# Reading a nanobody interface, one mutation at a time

The target is a glutaredoxin-like protein from jawed vertebrates: MLWLQGNSMPLARSAFGLFLRNCSASKTTLPVLTLFTKDPCPLCDEAKEVLKPYKNRFILQEVNITLPENSVWYERYKFDIPVFHLNGQFLMMHRVNTSKLEKQLLKLEQQSTGG

The starting binder is a nanobody of 122 residues: EVQLVESGGGVVQPGGSLRLSCAASGFTISDRPMYWYRQAAGIERELIASISSAGNTHYVDSVKGRFTISRDNSENTMYLQMNSLRAEDTGLYYCAAEALPDDDYPTDTLYWGQGTLVTVSS

In silico complex, binder last:
């Protein structure tokens, strides 16, 4: 799975019981925001600055499209970097659209708490 | 349901023109990147043209200057105008669309049409 590099999922099942014993049994994991990037990429650096207020609401995974294992992404996105996927689905390209990002984060957060 | 339907393929002589259409249903084409791919016999499907939601277009070198991608948002339809056709343009032409999180049936891959055949022969 191409976006696993930055995906640090806590294996905190035991600690989970301590923090959530008073809540319903909803499972929460942060969504993965995948940034398709290259080196150097000044626009990607600018996008990461825009993302800083959201850093605790997702796990950032960076995929360097110029690496040989990422040739499918290179051919698809080489003209459009930076490109973002959220949980594996295309979200936005060229610049961060905070309205789209906020909408999708809220939707996923509500699904994690609802039942 | 999400569907892409290509049409407009056919048999044409070298130097001729065809206009392919890609009608979308179940989602709006204006808010996402859209693509044309082609597949010649025995070859992997290749990206040949793209159009972003903002209307920016890109083409591979083999079609640049001869093919034009466009879309009509009121008809929810994308087009590929193909001019100066050559024998090597023969193949199945597929339209494709990015799947977005808000779609009714989202996937983590592209939505694909079934393809329309273009044959360039004398």

The site on the target spans strands carrying Q89, F90 and M93, helices carrying R76, Y77, K103, Q104 and K107, and loop residues such as F79 and D80. The nanobody faces it with three binding loops, CDR1 to CDR3. Numbering runs sequentially along each chain, with no antibody scheme.

Every structure and effect on binding described here is computed rather than measured. Each step compares one mutation with the parent sequence, meaning the best design up to that point.

## 1. D31Y

In CDR1, D31 only grazes the target's K100. Is D31Y an improvement on the parent sequence?

No, it is predicted to be a step backward. The variant has no reliable binding pose, and so faint an original contact does little to explain why.

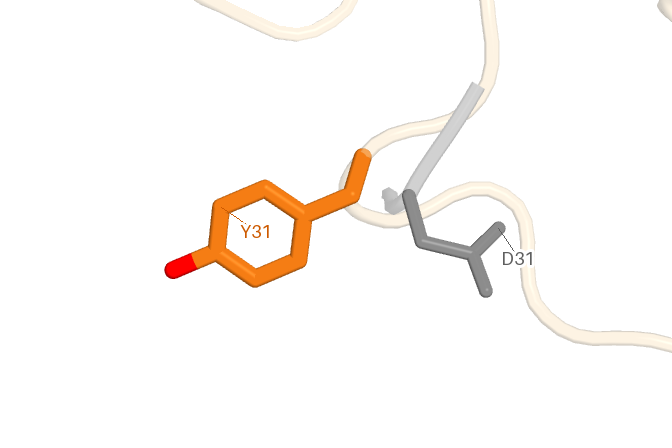
D31Y is laid onto the parent's pose, with the old side chain gray and the new one orange; target residues, blue in other close-ups, are too distant to be drawn. Only one of the repeated predictions is pictured each time, with dashes for its possible hydrogen bonds; the description keeps to bonds found in a majority of the models.

## 2. D102E

D102, in CDR3, forms salt bridges with the target's K103 and K107 and a hydrogen bond with its Q104. Does D102E weaken or strengthen the grip?

It weakens the predicted grip, and the binder's placement becomes uncertain. Glutamate keeps the negative charge but holds it one carbon farther out, which suggests that reach matters here.

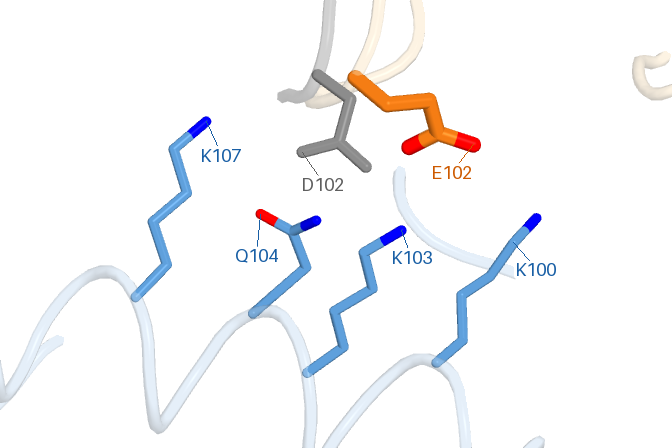
D102E is shown with target residues K100, K103, Q104 and K107.

## 3. Y35W

Y35, in CDR1, lightly brushes the target's R76 and Y77. What would you expect from Y35W?

Computed binding declines, with no dependable pose to inspect. Tryptophan's double ring may be too bulky for this spot, and it also lacks tyrosine's hydroxyl.

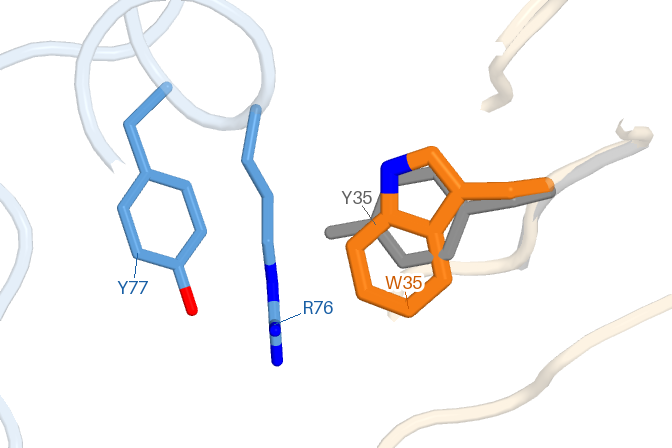
Y35W is laid onto the parent's pose beside target residues R76 and Y77.

## 4. P33Q

The ring of P33, in CDR1, rests against the target's F90 and M93. Does P33Q make a better binder?

No, the prediction is worse, and the complex cannot be modelled with confidence. A compact, nonpolar proline probably suits these greasy neighbours better than a flexible, polar glutamine, and it may also help shape the loop.

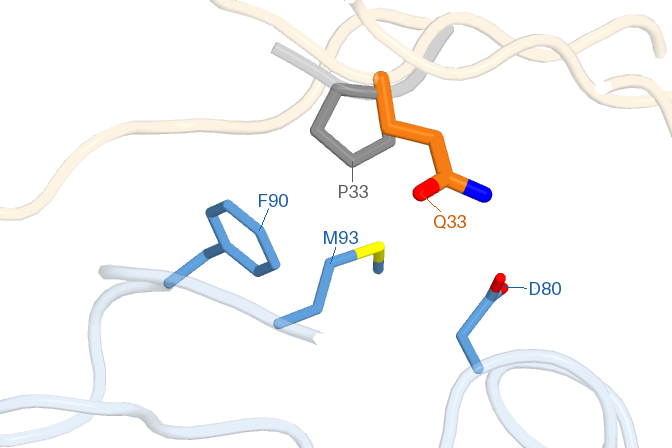
P33Q is overlaid on the parent's pose with target residues D80, F90 and M93.

## 5. D102R

The parent sequence still has D102, paired with the target's K103 and K107 and hydrogen-bonded to its Q104. Does D102R loosen or tighten the hold?

It is predicted to loosen it, and no convincing pose emerges. Arginine would bring a positive charge toward the lysines, plausibly turning attraction into repulsion. Like glutamate, it is also longer than aspartate.

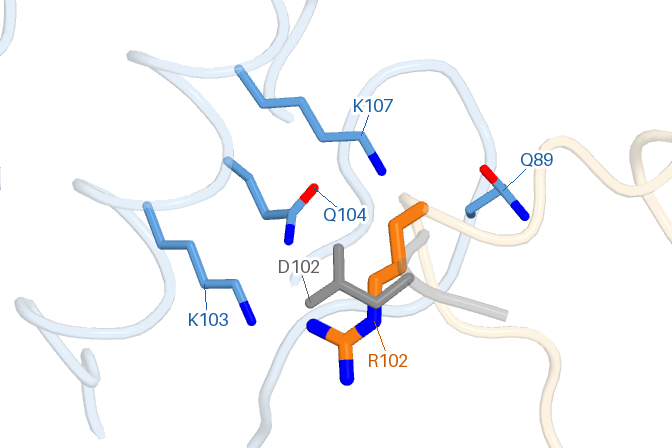
D102R is laid onto the parent's pose near target residues Q89, K103, Q104 and K107.

## 6. E98D

E98, in CDR3, makes a salt bridge with the target's R76, hydrogen-bonds to its Y77 and lies against its F90. What should E98D do to binding?

Predicted binding falls, and the new contacts are too uncertain to read. Aspartate has the same charge on a shorter side chain, so it may struggle to reach both polar partners.

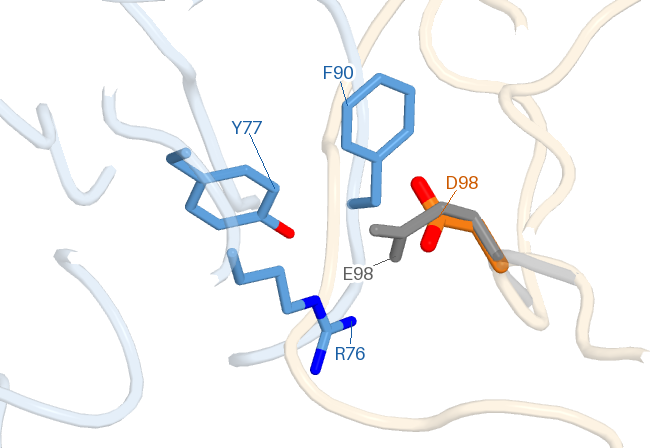
E98D is overlaid on the parent's pose with target residues R76, Y77 and F90.

## 7. E98Q

E98Q puts an amide in place of the acid that meets the target's R76, Y77 and F90. Does this variant beat the parent sequence?

No, it is expected to bind less well, and its orientation on the target is unresolved. Glutamine preserves length and can hydrogen-bond, but it cannot form a salt bridge. The missing charge is the likely cost.

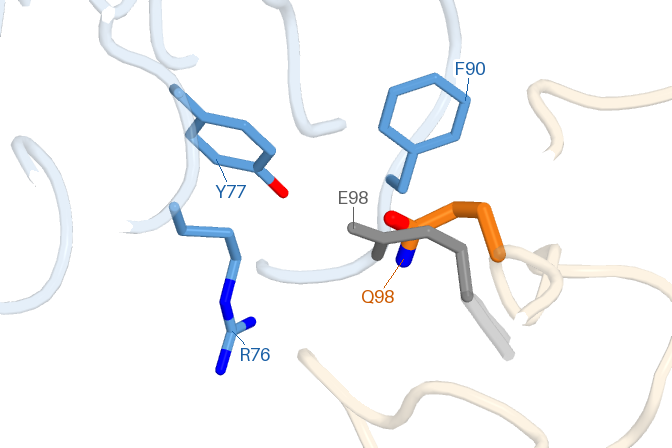
E98Q is shown with target residues R76, Y77 and F90.

## 8. E98L

E98L offers the same target residues, R76, Y77 and F90, a hydrophobic side chain. Is the grip stronger or weaker?

The modelled grip is weaker, again without a trustworthy pose. Leucine could in principle sit against aromatic rings, but that apparently cannot replace glutamate's salt bridge and hydrogen bond.

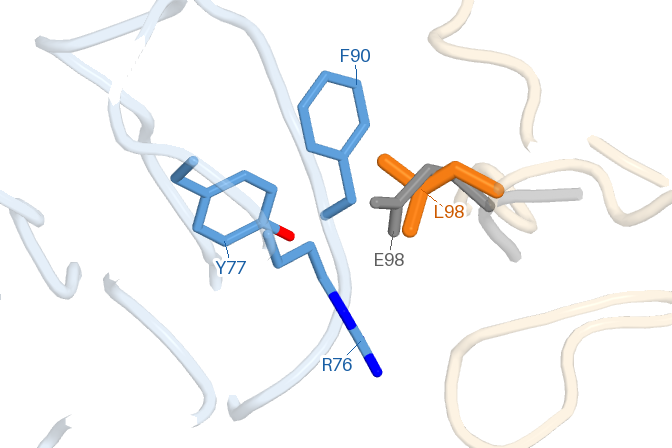
E98L appears beside target residues R76, Y77 and F90.

## 9. S52N

S52, in CDR2, makes only glancing contact with the target's M93. What outcome would you anticipate for S52N?

Predicted binding improves greatly. N52 hydrogen-bonds to the target's D80 and settles against its M93, while the binder's Y35 now leans on the target's R76. Asparagine's longer side chain seems to span a gap that serine could not, presenting a hydrogen-bond donor to the acid. S52N joins the parent sequence.

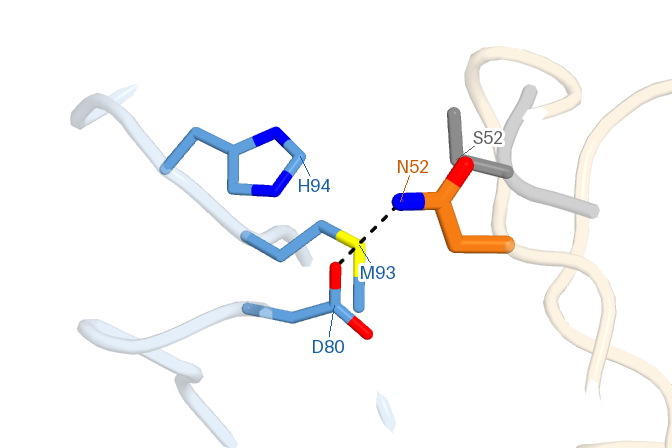
S52N is shown with target residues D80, M93 and H94.

## 10. A99Y

A99, in CDR3, just skims the target's Q89 and F90. Is A99Y an advance on the new parent sequence?

No, it is predicted to be far worse. Y99 makes a backbone-to-backbone hydrogen bond with the target's F90, but the binder's D102 loses its salt bridge to the target's K103. Making room for the large ring may shift CDR3, and a backbone bond needs no tyrosine side chain.

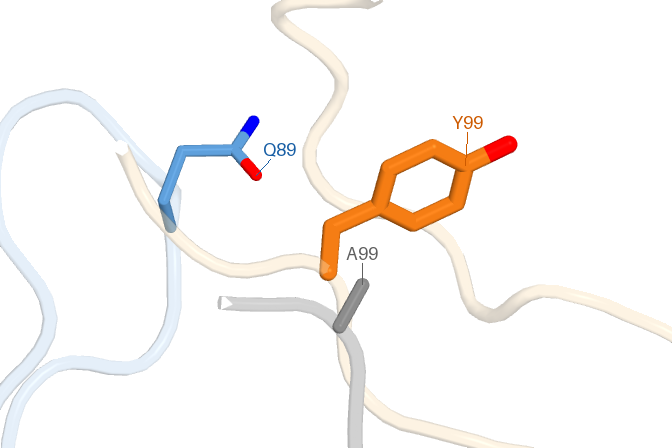
A99Y appears beside target residue Q89.

## 11. L110A

L110, in CDR3, lies against the target's R76. Does L110A strengthen or weaken binding?

It weakens computed binding, and A110 keeps no consistent contact with the target. Arginine has a hydrocarbon stem beneath its charged tip, which leucine can probably cover and alanine is too short to reach.

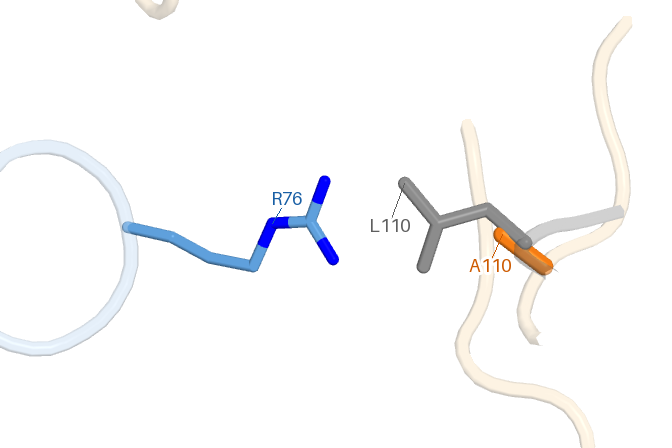
L110A is shown with target residue R76.

## 12. S53T

S53, in CDR2, is only just in contact with the target's F90. What would you expect S53T to do?

It improves predicted binding. T53 has no stable target contact itself, but the binder's E98 now also presses against the target's Y77. Branched threonine might steady CDR2, though the contacts alone do not explain the gain. The parent sequence now carries S52N+S53T.

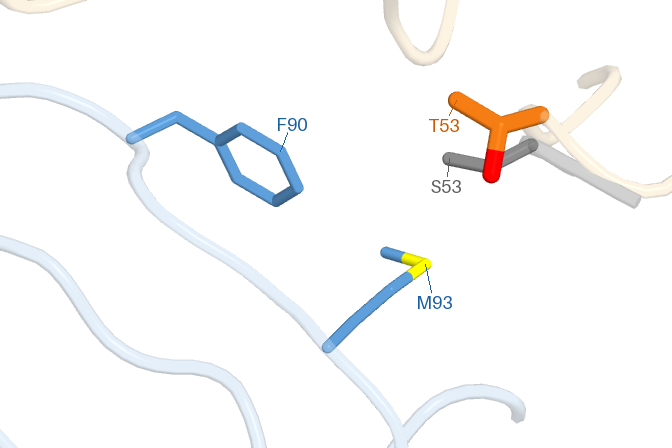
S53T is shown with target residues F90 and M93.

## 13. T109P

T109, in CDR3, sits at the fringe of the target's A12, W73, R76, H85 and G88. Does T109P improve on the parent sequence?

No, the prediction is a setback. P109 retains only a light touch on the target's G88, and the binder's E98 loses its salt bridge to the target's R76. Proline restricts the backbone and removes its hydrogen-bond donor, which may distort the loop enough to move E98.

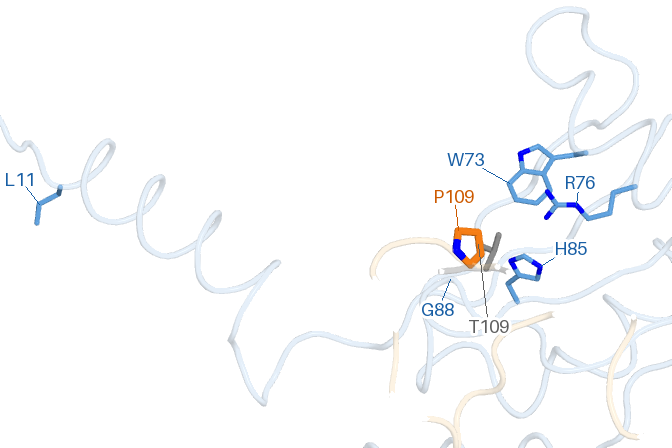
T109P appears among target residues L11, W73, R76, H85 and G88.

## 14. L100G

The binder's L100, in CDR3, nestles against the target's F90. Does L100G tighten or loosen the grip?

It loosens the predicted grip sharply, leaving no well-defined pose. Glycine removes the hydrophobic side chain and makes the backbone more flexible, and either change could contribute.

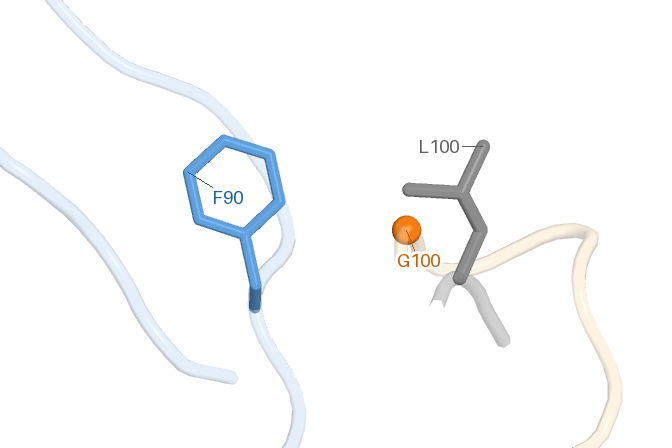
L100G is shown with target residue F90.

## 15. E98N

E98 now lies against the target's Y77 and F90, keeping its hydrogen bond to that tyrosine and its salt bridge to the target's R76. What would you anticipate from E98N?

Computed binding drops steeply, and the binder cannot be placed reliably. Asparagine is both shorter and uncharged, so it likely combines the shortcomings of aspartate and glutamine.

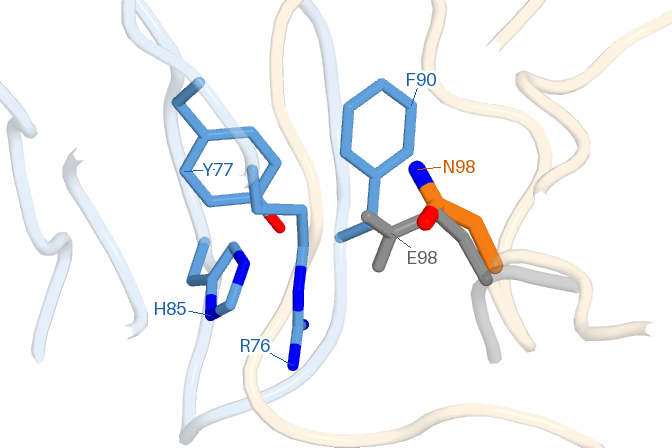
E98N is laid onto the parent's pose with target residues R76, Y77, H85 and F90.

## 16. L110A

With S53T in the parent sequence, L110 still rests on the target's R76. Is L110A an improvement in this setting?

No, predicted binding is worse again, and A110 has no lasting target contact. The binder's T53 now meets the target's F90, and the binder's D108 gains a backbone hydrogen bond to the target's Q89. These additions apparently do not make up for the lost leucine.

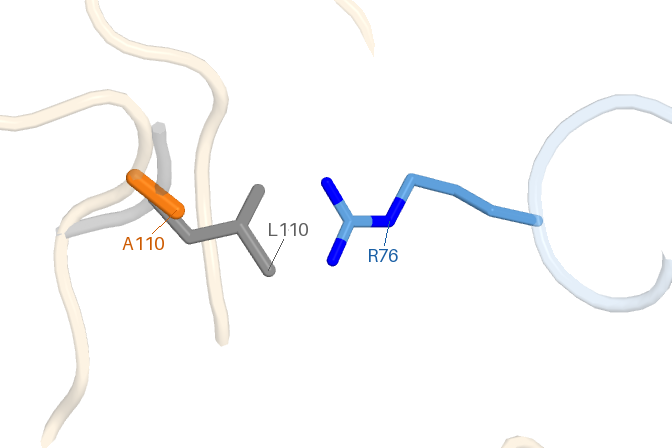
L110A appears beside target residue R76.

## The resulting design

The best design of the series is S52N+S53T: EVQLVESGGGVVQPGGSLRLSCAASGFTISDRPMYWYRQAAGIERELIASINTAGNTHYVDSVKGRFTISRDNSENTMYLQMNSLRAEDTGLYYCAAEALPDDDYPTDTLYWGQGTLVTVSS

It is predicted to bind far better than the start, with moderate confidence in the modelled interface.

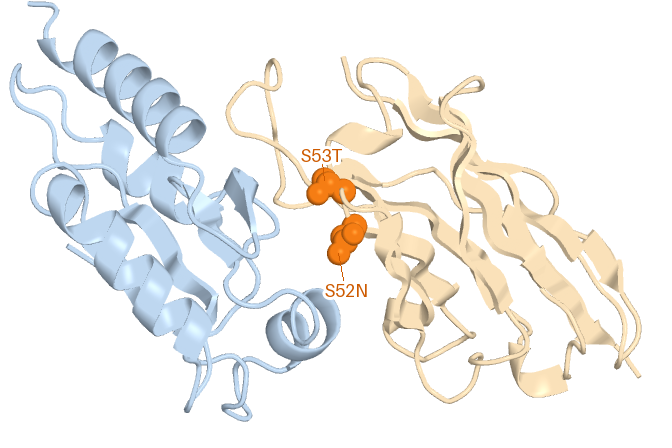
The whole final complex is shown with the target pale blue, the binder pale orange and the side chains changed by S52N+S53T as orange spheres.

## What this target wants from a binder

The predictions favor acids of the right length opposite the target's positive charges. Binder position 98 suits glutamate, which reaches the target's R76 and Y77; shorter, neutral and hydrophobic replacements all fare worse. Position 102 prefers aspartate to glutamate or arginine, and in the final model it engages the target's Q104 and K107.

They also favor nonpolar cover: the binder's P33 on the target's F90 and M93, its L100 on that same phenylalanine, and its L110 along the target's R76. In CDR2, asparagine at 52 gives the largest predicted gain, probably by reaching the target's D80 and M93. Threonine at 53 helps too, perhaps indirectly.

The models argue against trimming those leucines, enlarging the binder's Y35 to tryptophan, or placing tyrosine at 31 or proline at 109. They also prefer alanine to tyrosine at 99, where the small residue makes the backbone hydrogen bond to the target's F90 in the final design. Even a position with little contact deserves care, since changing it can cost a salt bridge elsewhere in the loop.